# Designing a helical minibinder for a GntR family regulator

How does a small protein grip an oily surface studded with charges? The target, a GntR family transcriptional regulator from Anaerococcus, offers helices in which leucine, isoleucine and methionine lie beside lysine, aspartate and glutamate. A binder has to cover the hydrocarbon while leaving the charged groups either water or a partner.

The target's sequence: MFELNPNSDTPLYMQIVEQTKLAIAKGYFRNGDKYPSVRELSRELLINQATVSKAFKELDKQGIIETKAGIGTFISFDDSKISERIKEMSKKLQDDLIEARYLGITLDEIIAMYEKAGDYNDR

The starting binder, 63 residues forming two helices joined by a loop: SEIEEALEKLIDTIQEDIDVLEEEIADLEDSGDDDSLEYYILRNQLEELKDAKEAVIRRYRRQ

Backbone model:
């Protein structure tokens, strides 16, 4: 999931931040999911904990993660405005897919089209 | 045929959503918000809609 490039002009901690946002956008992380600890991520990425801690501070500042003392760190962002926008687009597409289903387009074809229509919360 | 018309309607609806997202993404880029979580989510949604449109077009062409 995380692929860091030490030769990039982007600092390593910002690469972690950017790739976390991308993972959320692609549906690999969802609201409420457990996020790796500083120690776990440092070990997995083979980078020092100070760099990972800096990434955590930035993610917290951007309102993307929340640390619950004694429990762990979790994905936590406000998605209400984004969800409304996506729901509106999906509703029109769902209506069109229901009509296509009624006309004999197969269930397998509808599932493939529906997944492409942007329901990224569930792969 | 009715199936062809239903697929054309799907293509049109997907294209309308693509146009809306492209405008919203352009607005975020113009305001300098091209690094927000919202921007990442909208860009991924746009990519998925373009893939969906292509899938529907392929199904339409097999009619």
């Amino acid at each position: 999931m995380f692929e860091l490039n030490p030769n990039s002009d982007t600092p390593l901690y910002m690469q972690i931040v950017e790739q976390t946002k991308l993972a959320i956008a692609k549906g690999y992380f969802r609201n409420g999911d457990k996020y790796p600890s500083v120690r776990e991520l440092s070990r997995e990425l083979l980078i020092n904990q100070a760099t990972v801690s800096k990434a955590f501070k930035e993610l917290d500042k951007q309102g993307i993660i929340e640390t619950k003392a004694g429990i762990g760190t979790f994905i936590s962002f406000d998605d209400s405005k984004i969800s409304e926008r996506i729901k509106e687009m999906s509703k029109k597409l769902q209506d069109d897919l229901i009509e296509a289903r009624y006309l004999g387009i197969t269930l397998d074809e509808i599932i493939a089209m529906y997944e492409k229509a942007g329901d990224y919360n569930d792969r | 045929s009715e199936i062809e018309e239903a697929l054309e309607k799907l293509i049109d609806t997907i294209q309308e959503d693509i146009d809306v997202l492209e405008e919203e993404i352009a607005d975020l880029e113009d305001s300098g918000d091209d690094d927000s979580l919202e921007y990442y989510i909208l860009r991924n949604q746009l990519e998925e809609l373009k893939d969906a449109k292509e899938a529907v077009i392929r199904r339409y062409r097999r009619q």

All structures and binding effects here are computed rather than measured, and they may be mistaken.

## The second helix

True or false: is Y40->V, early in the binder's second helix, predicted to favor binding? False; it is predicted to disfavor it, and the starting design stays. Tyrosine lies against the target's K21 and L22. Valine still reaches them, but probably covers them less fully than a broad ring does. Nearby, the binder's N44 loses touch with the target's K26.

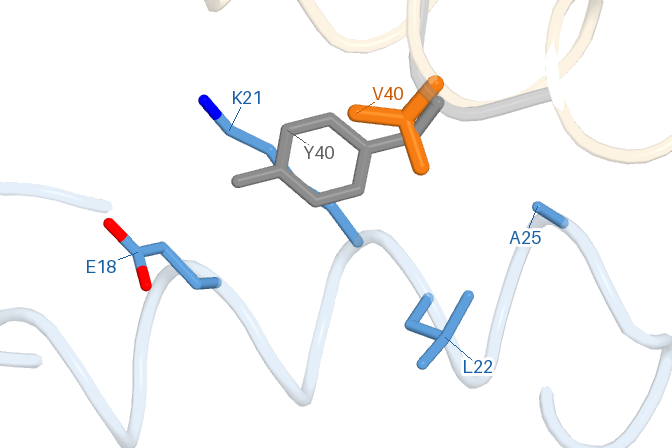
Y40->V beside the target's K21 and L22, with the old side chain gray, the new one orange and target residues blue. Dashes in these pictures mark polar contacts in a single prediction; only those that persist from model to model count as bonds in the text.

Does predicted binding rise after I41->M, Q45->L and A52->L? Yes, it rises. The binder shifts, with M41 keeping the target's A25 and meeting its I86, while L45 offers the target's M89 hydrocarbon in place of an amide. Where alanine only grazed the target's M113, L52 rests on its D96 and L97. Fuller nonpolar packing is a plausible reason, though no replacement can claim the gain alone. All three carry forward in the best design so far.

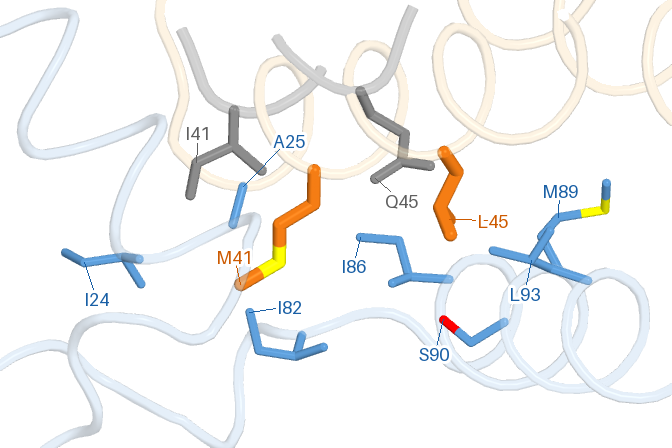
I41->M and Q45->L among the target's A25, I82, I86 and M89.

## The first helix and its neighbors

Is D17->S, in the first helix, a predicted improvement or a regression? A large regression. Aspartate lies against the target's K92, close to the like charge of its D96. Serine removes that repulsion, but meets the target's M89 instead as the binder moves. Perhaps an acid beside that lysine helps hold the helix in register.

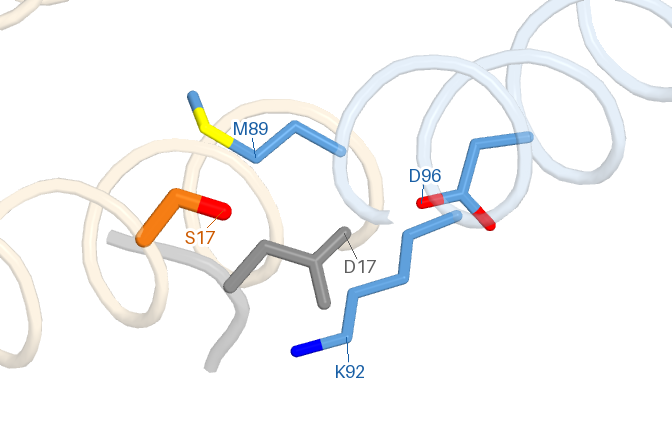
D17->S near the target's M89, K92 and D96.

Would you expect L10->R, L52->N and R62->Y to destabilise the complex? Yes, it is predicted to be greatly destabilised, with no reliable placement for the binder. The leucines had covered the target's helix around D96, and R62 had paired with the target's E109. Polar groups probably suit those leucine sites poorly, though the three effects cannot be separated.

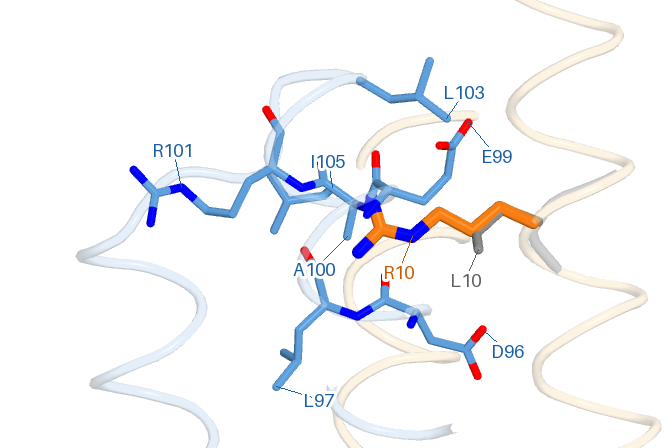
L10->R, laid onto the earlier design's pose, near the target's D96, E99, A100 and L103.

How is predicted binding affected by L10->P, T13->I and L37->V? Very negatively, and the bound arrangement becomes uncertain. T13 only brushed the target's D96, but L37 nestled against its K21, I24 and F77, which a shorter valine may struggle to reach. Proline lacks the backbone hydrogen a helix needs and may distort the first one.

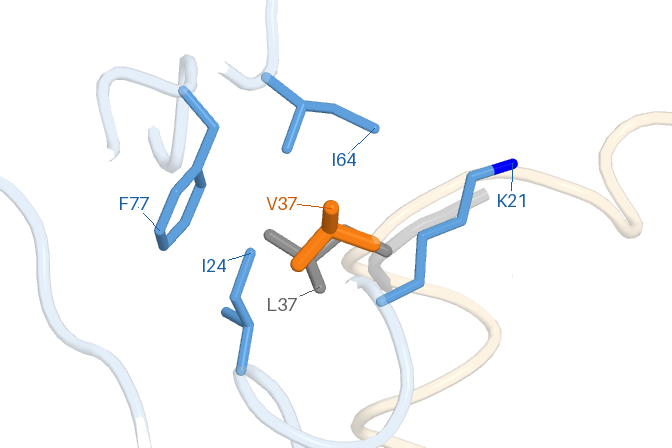
L37->V beside the target's K21, I24 and F77.

True or false: compared with the best design so far, should I14->R favor binding? False; it is predicted to disfavor it strongly. Isoleucine leans on the target's D96, and arginine even adds a salt bridge to it. But the new charge also approaches the target's K92, while the binder's L10 loses the target's E99 and L103. The bridge apparently cannot repay the repulsion and lost packing.

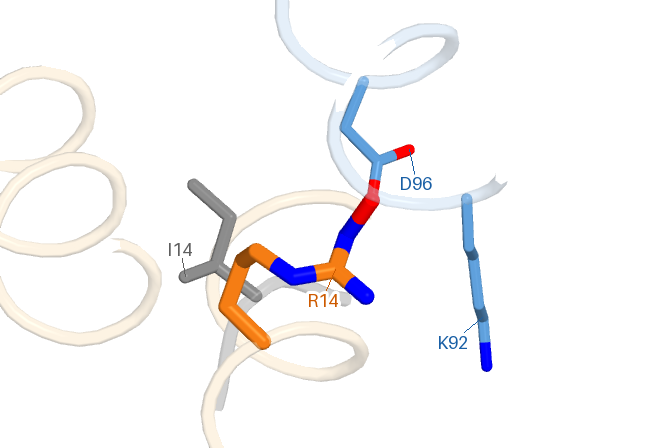
I14->R with the target's K92 and D96.

## Polar positions along the second helix

Does modelled binding rise after E47->K? No, it stays about flat, and the glutamate is retained. It only skims the target's K26 and A117, and lysine only skims its Y114. With so little contact at this stage, reversing the charge seems to matter little.

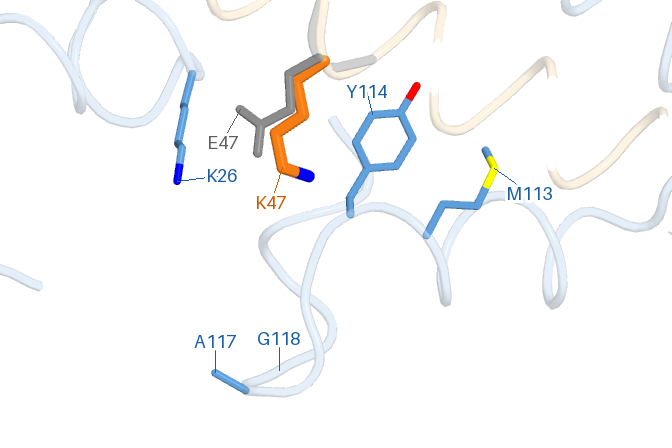
E47->K near the target's K26, Y114 and A117.

Is the variant with L21->V, E38->K and R59->F an improvement or a regression? A large predicted regression, with no dependable bound structure. L21 had touched the target's M89, E38 had hydrogen-bonded to its S83, and R59 to the backbone of its G104. Shortening the first, reversing the second's charge and removing the third's hydrogen-bond donors could each contribute.

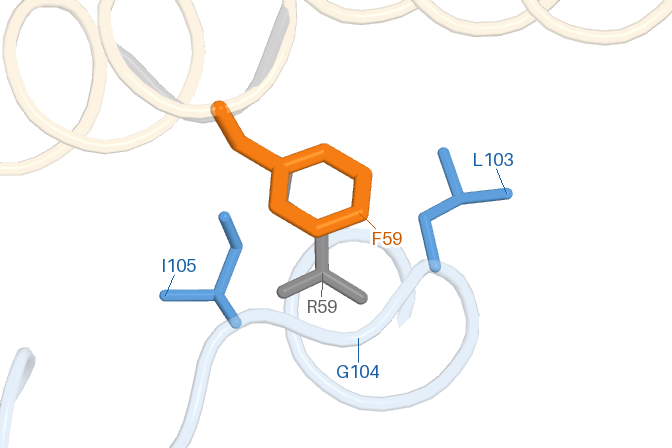
R59->F, laid onto the earlier design's pose, by the target's L103, G104 and I105.

Would you expect L10->E, N44->D and E54->I to destabilise the complex? Yes, severely, in a prediction that leaves the binder's position unresolved. Glutamate at 10 would bring an acid toward the target's D96 and E99. N44 had contacted the target's A25 and hydrogen-bonded to its K26, whereas E54 had no stable partner. Repulsion at position 10 is a reasonable suspect, but is not isolated.

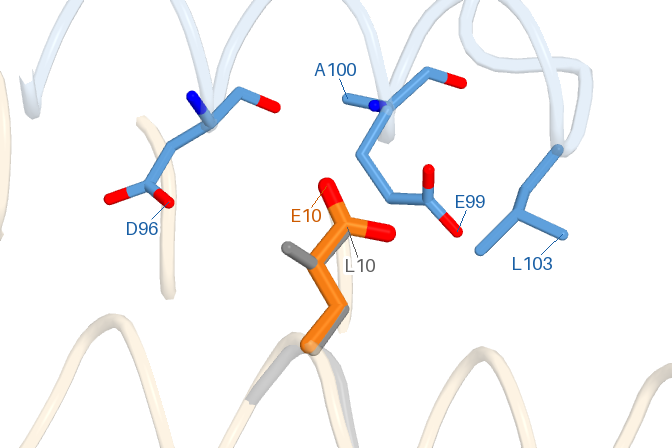
L10->E, laid onto the earlier design's pose, near the target's D96, E99 and A100.

How is binding affected by D51->G? Positively, by prediction, and this becomes the best design so far. Aspartate had pressed on the target's M113, while glycine lightly brushes its M113, Y114 and A117. The binder's L52 and A55 now reach the target's I110, and E47 reaches its G118. Removing a charge from this largely nonpolar patch may let the helix settle more snugly.

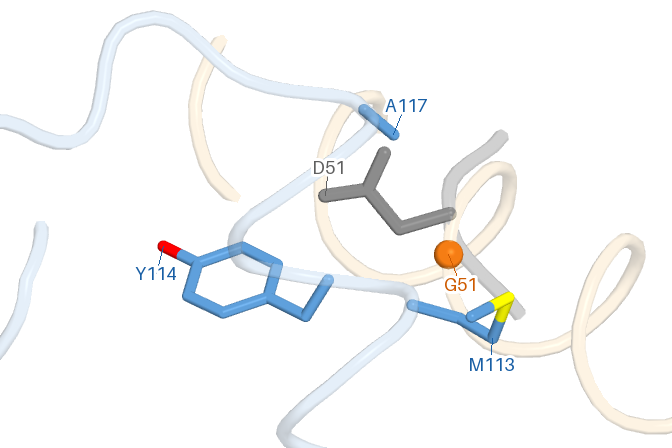
D51->G opposite the target's M113, Y114 and A117.

## The face shared by both helices

True or false: are I3->V, L10->I and L52->F together predicted to favor binding? False; they are predicted to disfavor it heavily. Position 3 hardly engages either way. I10 trades the target's E99 and A100 for its L97, and F52 leaves the target's D96, L97 and I110 for its L93, M113, Y114 and A117. The binder shifts, possibly to accommodate the ring.

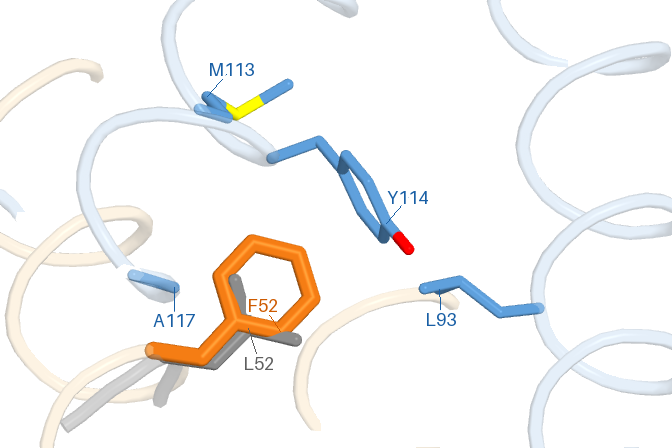
L52->F, with the old binder laid onto the new pose, among the target's L93, M113, Y114 and A117.

Does predicted binding rise after I14->L? No, it falls. Either isomer touches the target's D96, but with leucine the binder's D17 loses the target's K92, and R59 loses its hydrogen bond to the target's G104. Isoleucine branches next to the backbone, and that shape may help seat the helices.

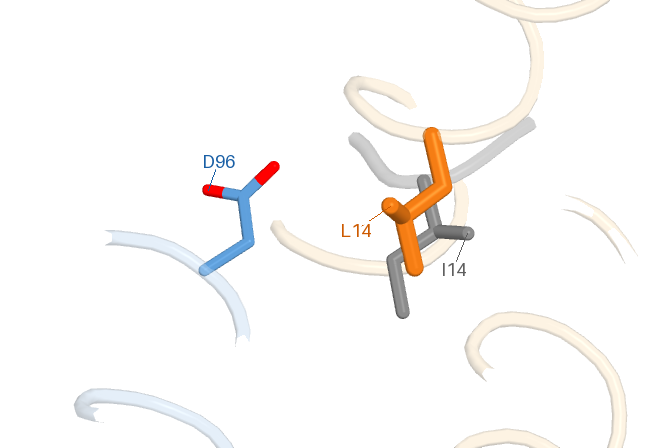
I14->L beside the target's D96.

Is the variant with N44->H, E47->S and A55->G an improvement or a regression? A large regression in predicted binding. Histidine keeps asparagine's hydrogen bond to the target's Y114 but loses the one to the backbone of its A25. E47, which by now forms a salt bridge with the target's K26, gives way to a serine with no lasting contact. Glycine gives up alanine's packing against the target's I110 and M113. These losses may add up.

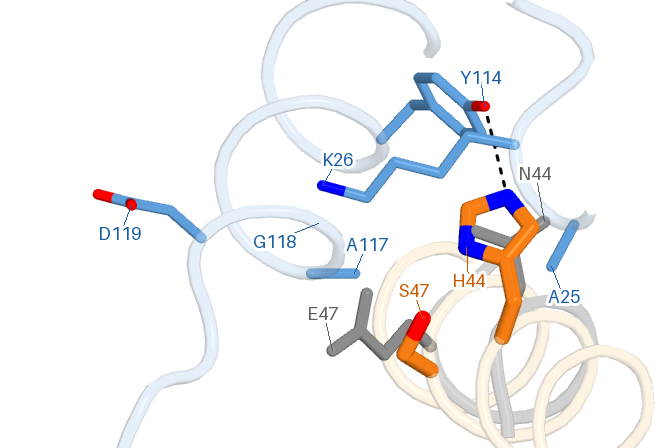
E47->S and N44->H near the target's A25, K26 and Y114.

Would you expect L10->I, N44->H and L52->F to destabilise the complex? Yes, it is likely much less stable. The binder moves, I10 only grazes the target helix that leucine gripped, and H44 lacks asparagine's hydrogen bonds. F52 turns to the target's L93 and M113. Similar chemistry in a different shape seems insufficient here.

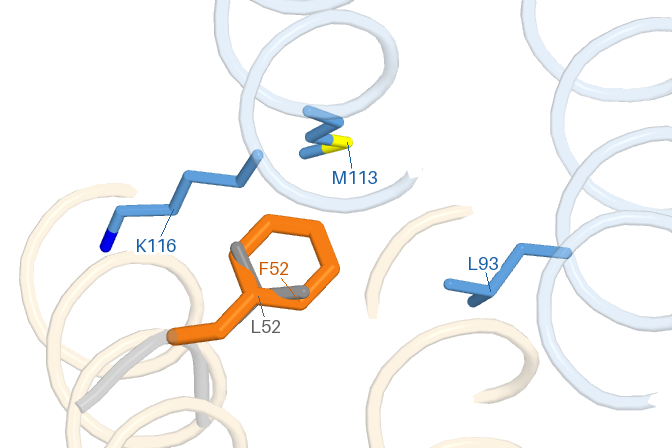
L52->F, with the old binder laid onto the new pose, near the target's L93, M113 and K116.

How is modelled binding affected by Y40->V, N44->H and A55->G? Very negatively. Valine still meets the target's K21 and L22, and histidine its A25 and K26, but the hydrogen bonds from position 44 vanish, as does the binder's E47 salt bridge. Position 55 loosens too. Y40->V was unfavorable alone in the starting design, so it may share the blame.

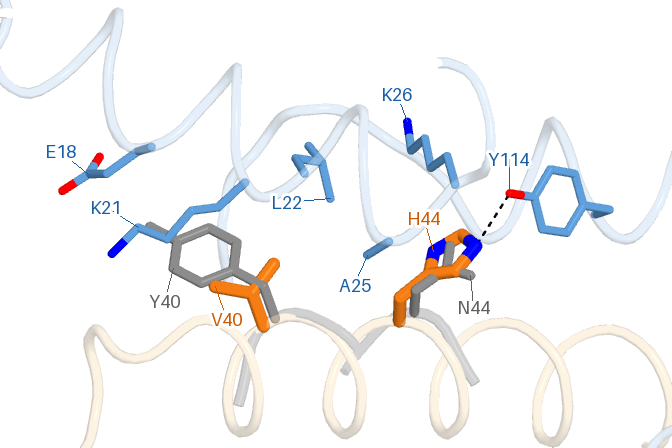
N44->H and Y40->V along the target's K21, L22, A25 and K26.

True or false: should D33->K, L52->F and A55->G favor binding? False; predicted binding drops sharply. Loop position 33 has no regular target partner with either charge. F52 keeps the target's D96 and L97 and adds its L93, A100 and M113, yet neither F52 nor G55 holds its I110. Touching more residues need not mean fitting better.

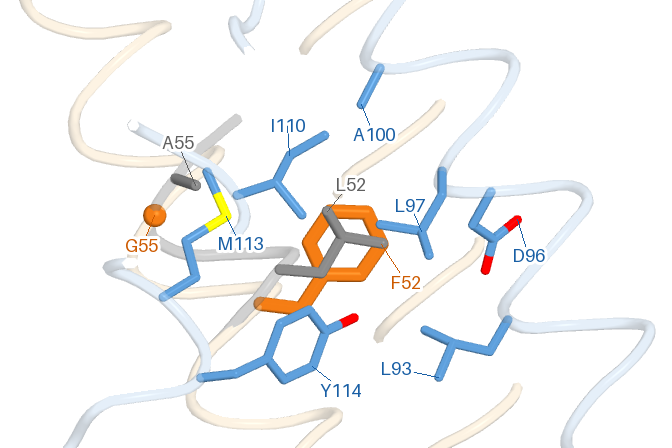
L52->F and A55->G among the target's L93, L97, I110 and M113.

Does predicted binding rise after A55->G alone? No, it falls. Alanine's methyl group sits against the target's I110 and M113, whereas glycine merely skims its I105 and M113. Glycine also makes a helix more flexible, so the cost may lie in the backbone as well as the contact.

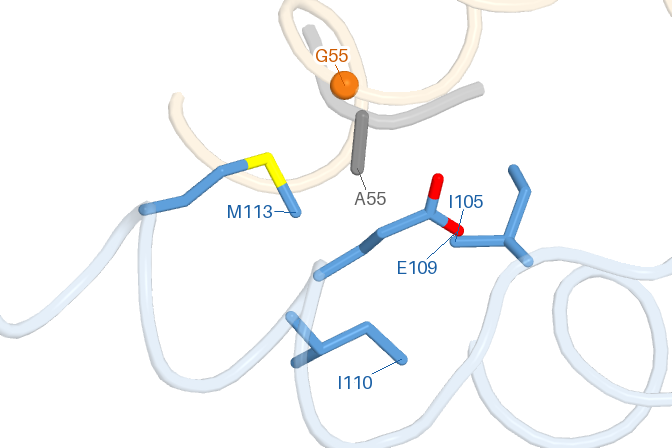
A55->G near the target's I105, I110 and M113.

Is the variant with I14->L, N44->H and L52->F an improvement or a regression? A large predicted regression. L14 scarcely reaches the target's D96, H44 forfeits the hydrogen bonds to its A25 and Y114, and F52 spreads across its helices but misses I110. The binder's E47 also loses its salt bridge. The drop exceeds that for I14->L alone, suggesting that at least one companion adds harm.

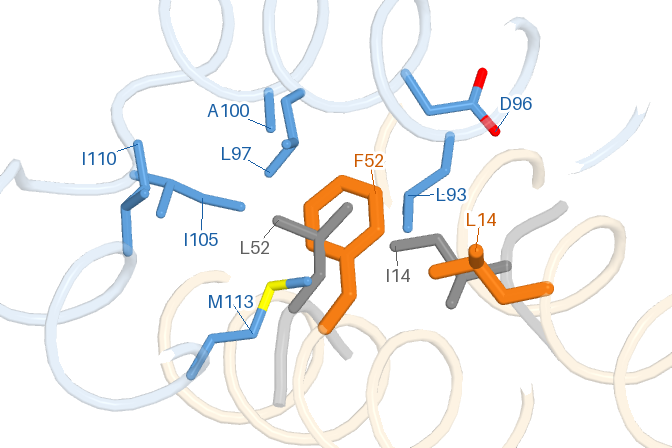
L52->F and I14->L by the target's L93, D96, L97 and M113.

Would you expect I14->V, E24->L and G51->L to destabilise the complex? No, its stability likely stays about the same, and the best design so far stands. Valine, branched like isoleucine, keeps the target's D96. L24 lies against the target's R85 without glutamate's salt bridge. L51 meets the target's M113, while the binder's A55 loses its packing. Unless these effects cancel, the earlier gain at 51 probably owes more to losing aspartate than to being small.

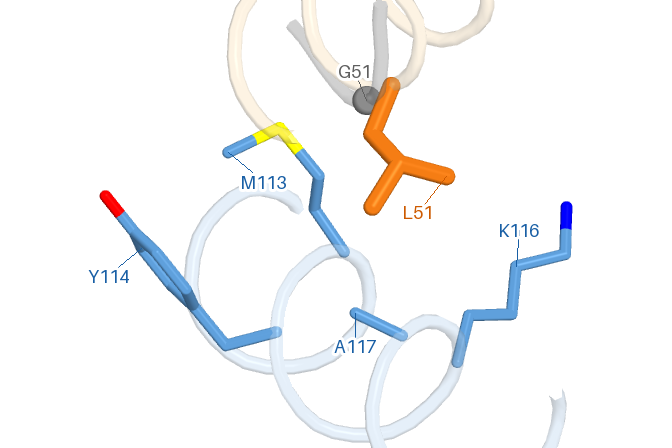
G51->L beside the target's M113, Y114 and A117.

## The whole interface

The best design overall carries I41->M, Q45->L, D51->G and A52->L, and is predicted to bind far better than the start.

Its sequence: SEIEEALEKLIDTIQEDIDVLEEEIADLEDSGDDDSLEYYMLRNLLEELKGLKEAVIRRYRRQ

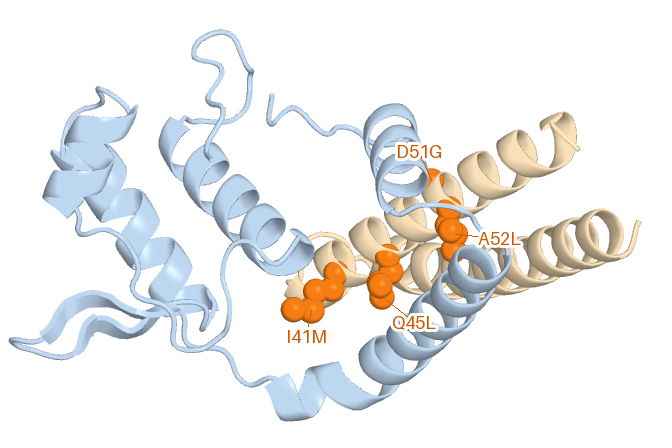
The final complex, with the target pale blue, the binder pale orange and side chains that differ from the start as orange spheres.

So what does this target want? The predictions favor a nonpolar stripe along the binder's second helix. L37 and Y40 lie around the target's K21, M41 and L45 by its I86, and L52 and A55 against its I110. On the first helix, they favor leucine at 10 and a nonpolar side chain branched near the backbone at 14. The evidence at 14, 40 and 55 includes single replacements, while the rest comes from combinations.

Among the binder's polar residues, the predictions favor keeping D17 beside the target's K92. More tentatively, they favor N44 bonding to the target's A25 and Y114, E47 pairing with its K26, and R59 reaching its G104 and E109. Position 51 appears to prefer an uncharged residue, with either glycine or leucine accommodated.

The predictions argue against serine at 17, arginine or leucine at 14, valine at 40 and glycine at 55. Every variant that replaces L10, or carries H44 or F52, also fares much worse, though always alongside other changes. On this surface, an added salt bridge or a larger ring is worth judging by what happens to the packing around it.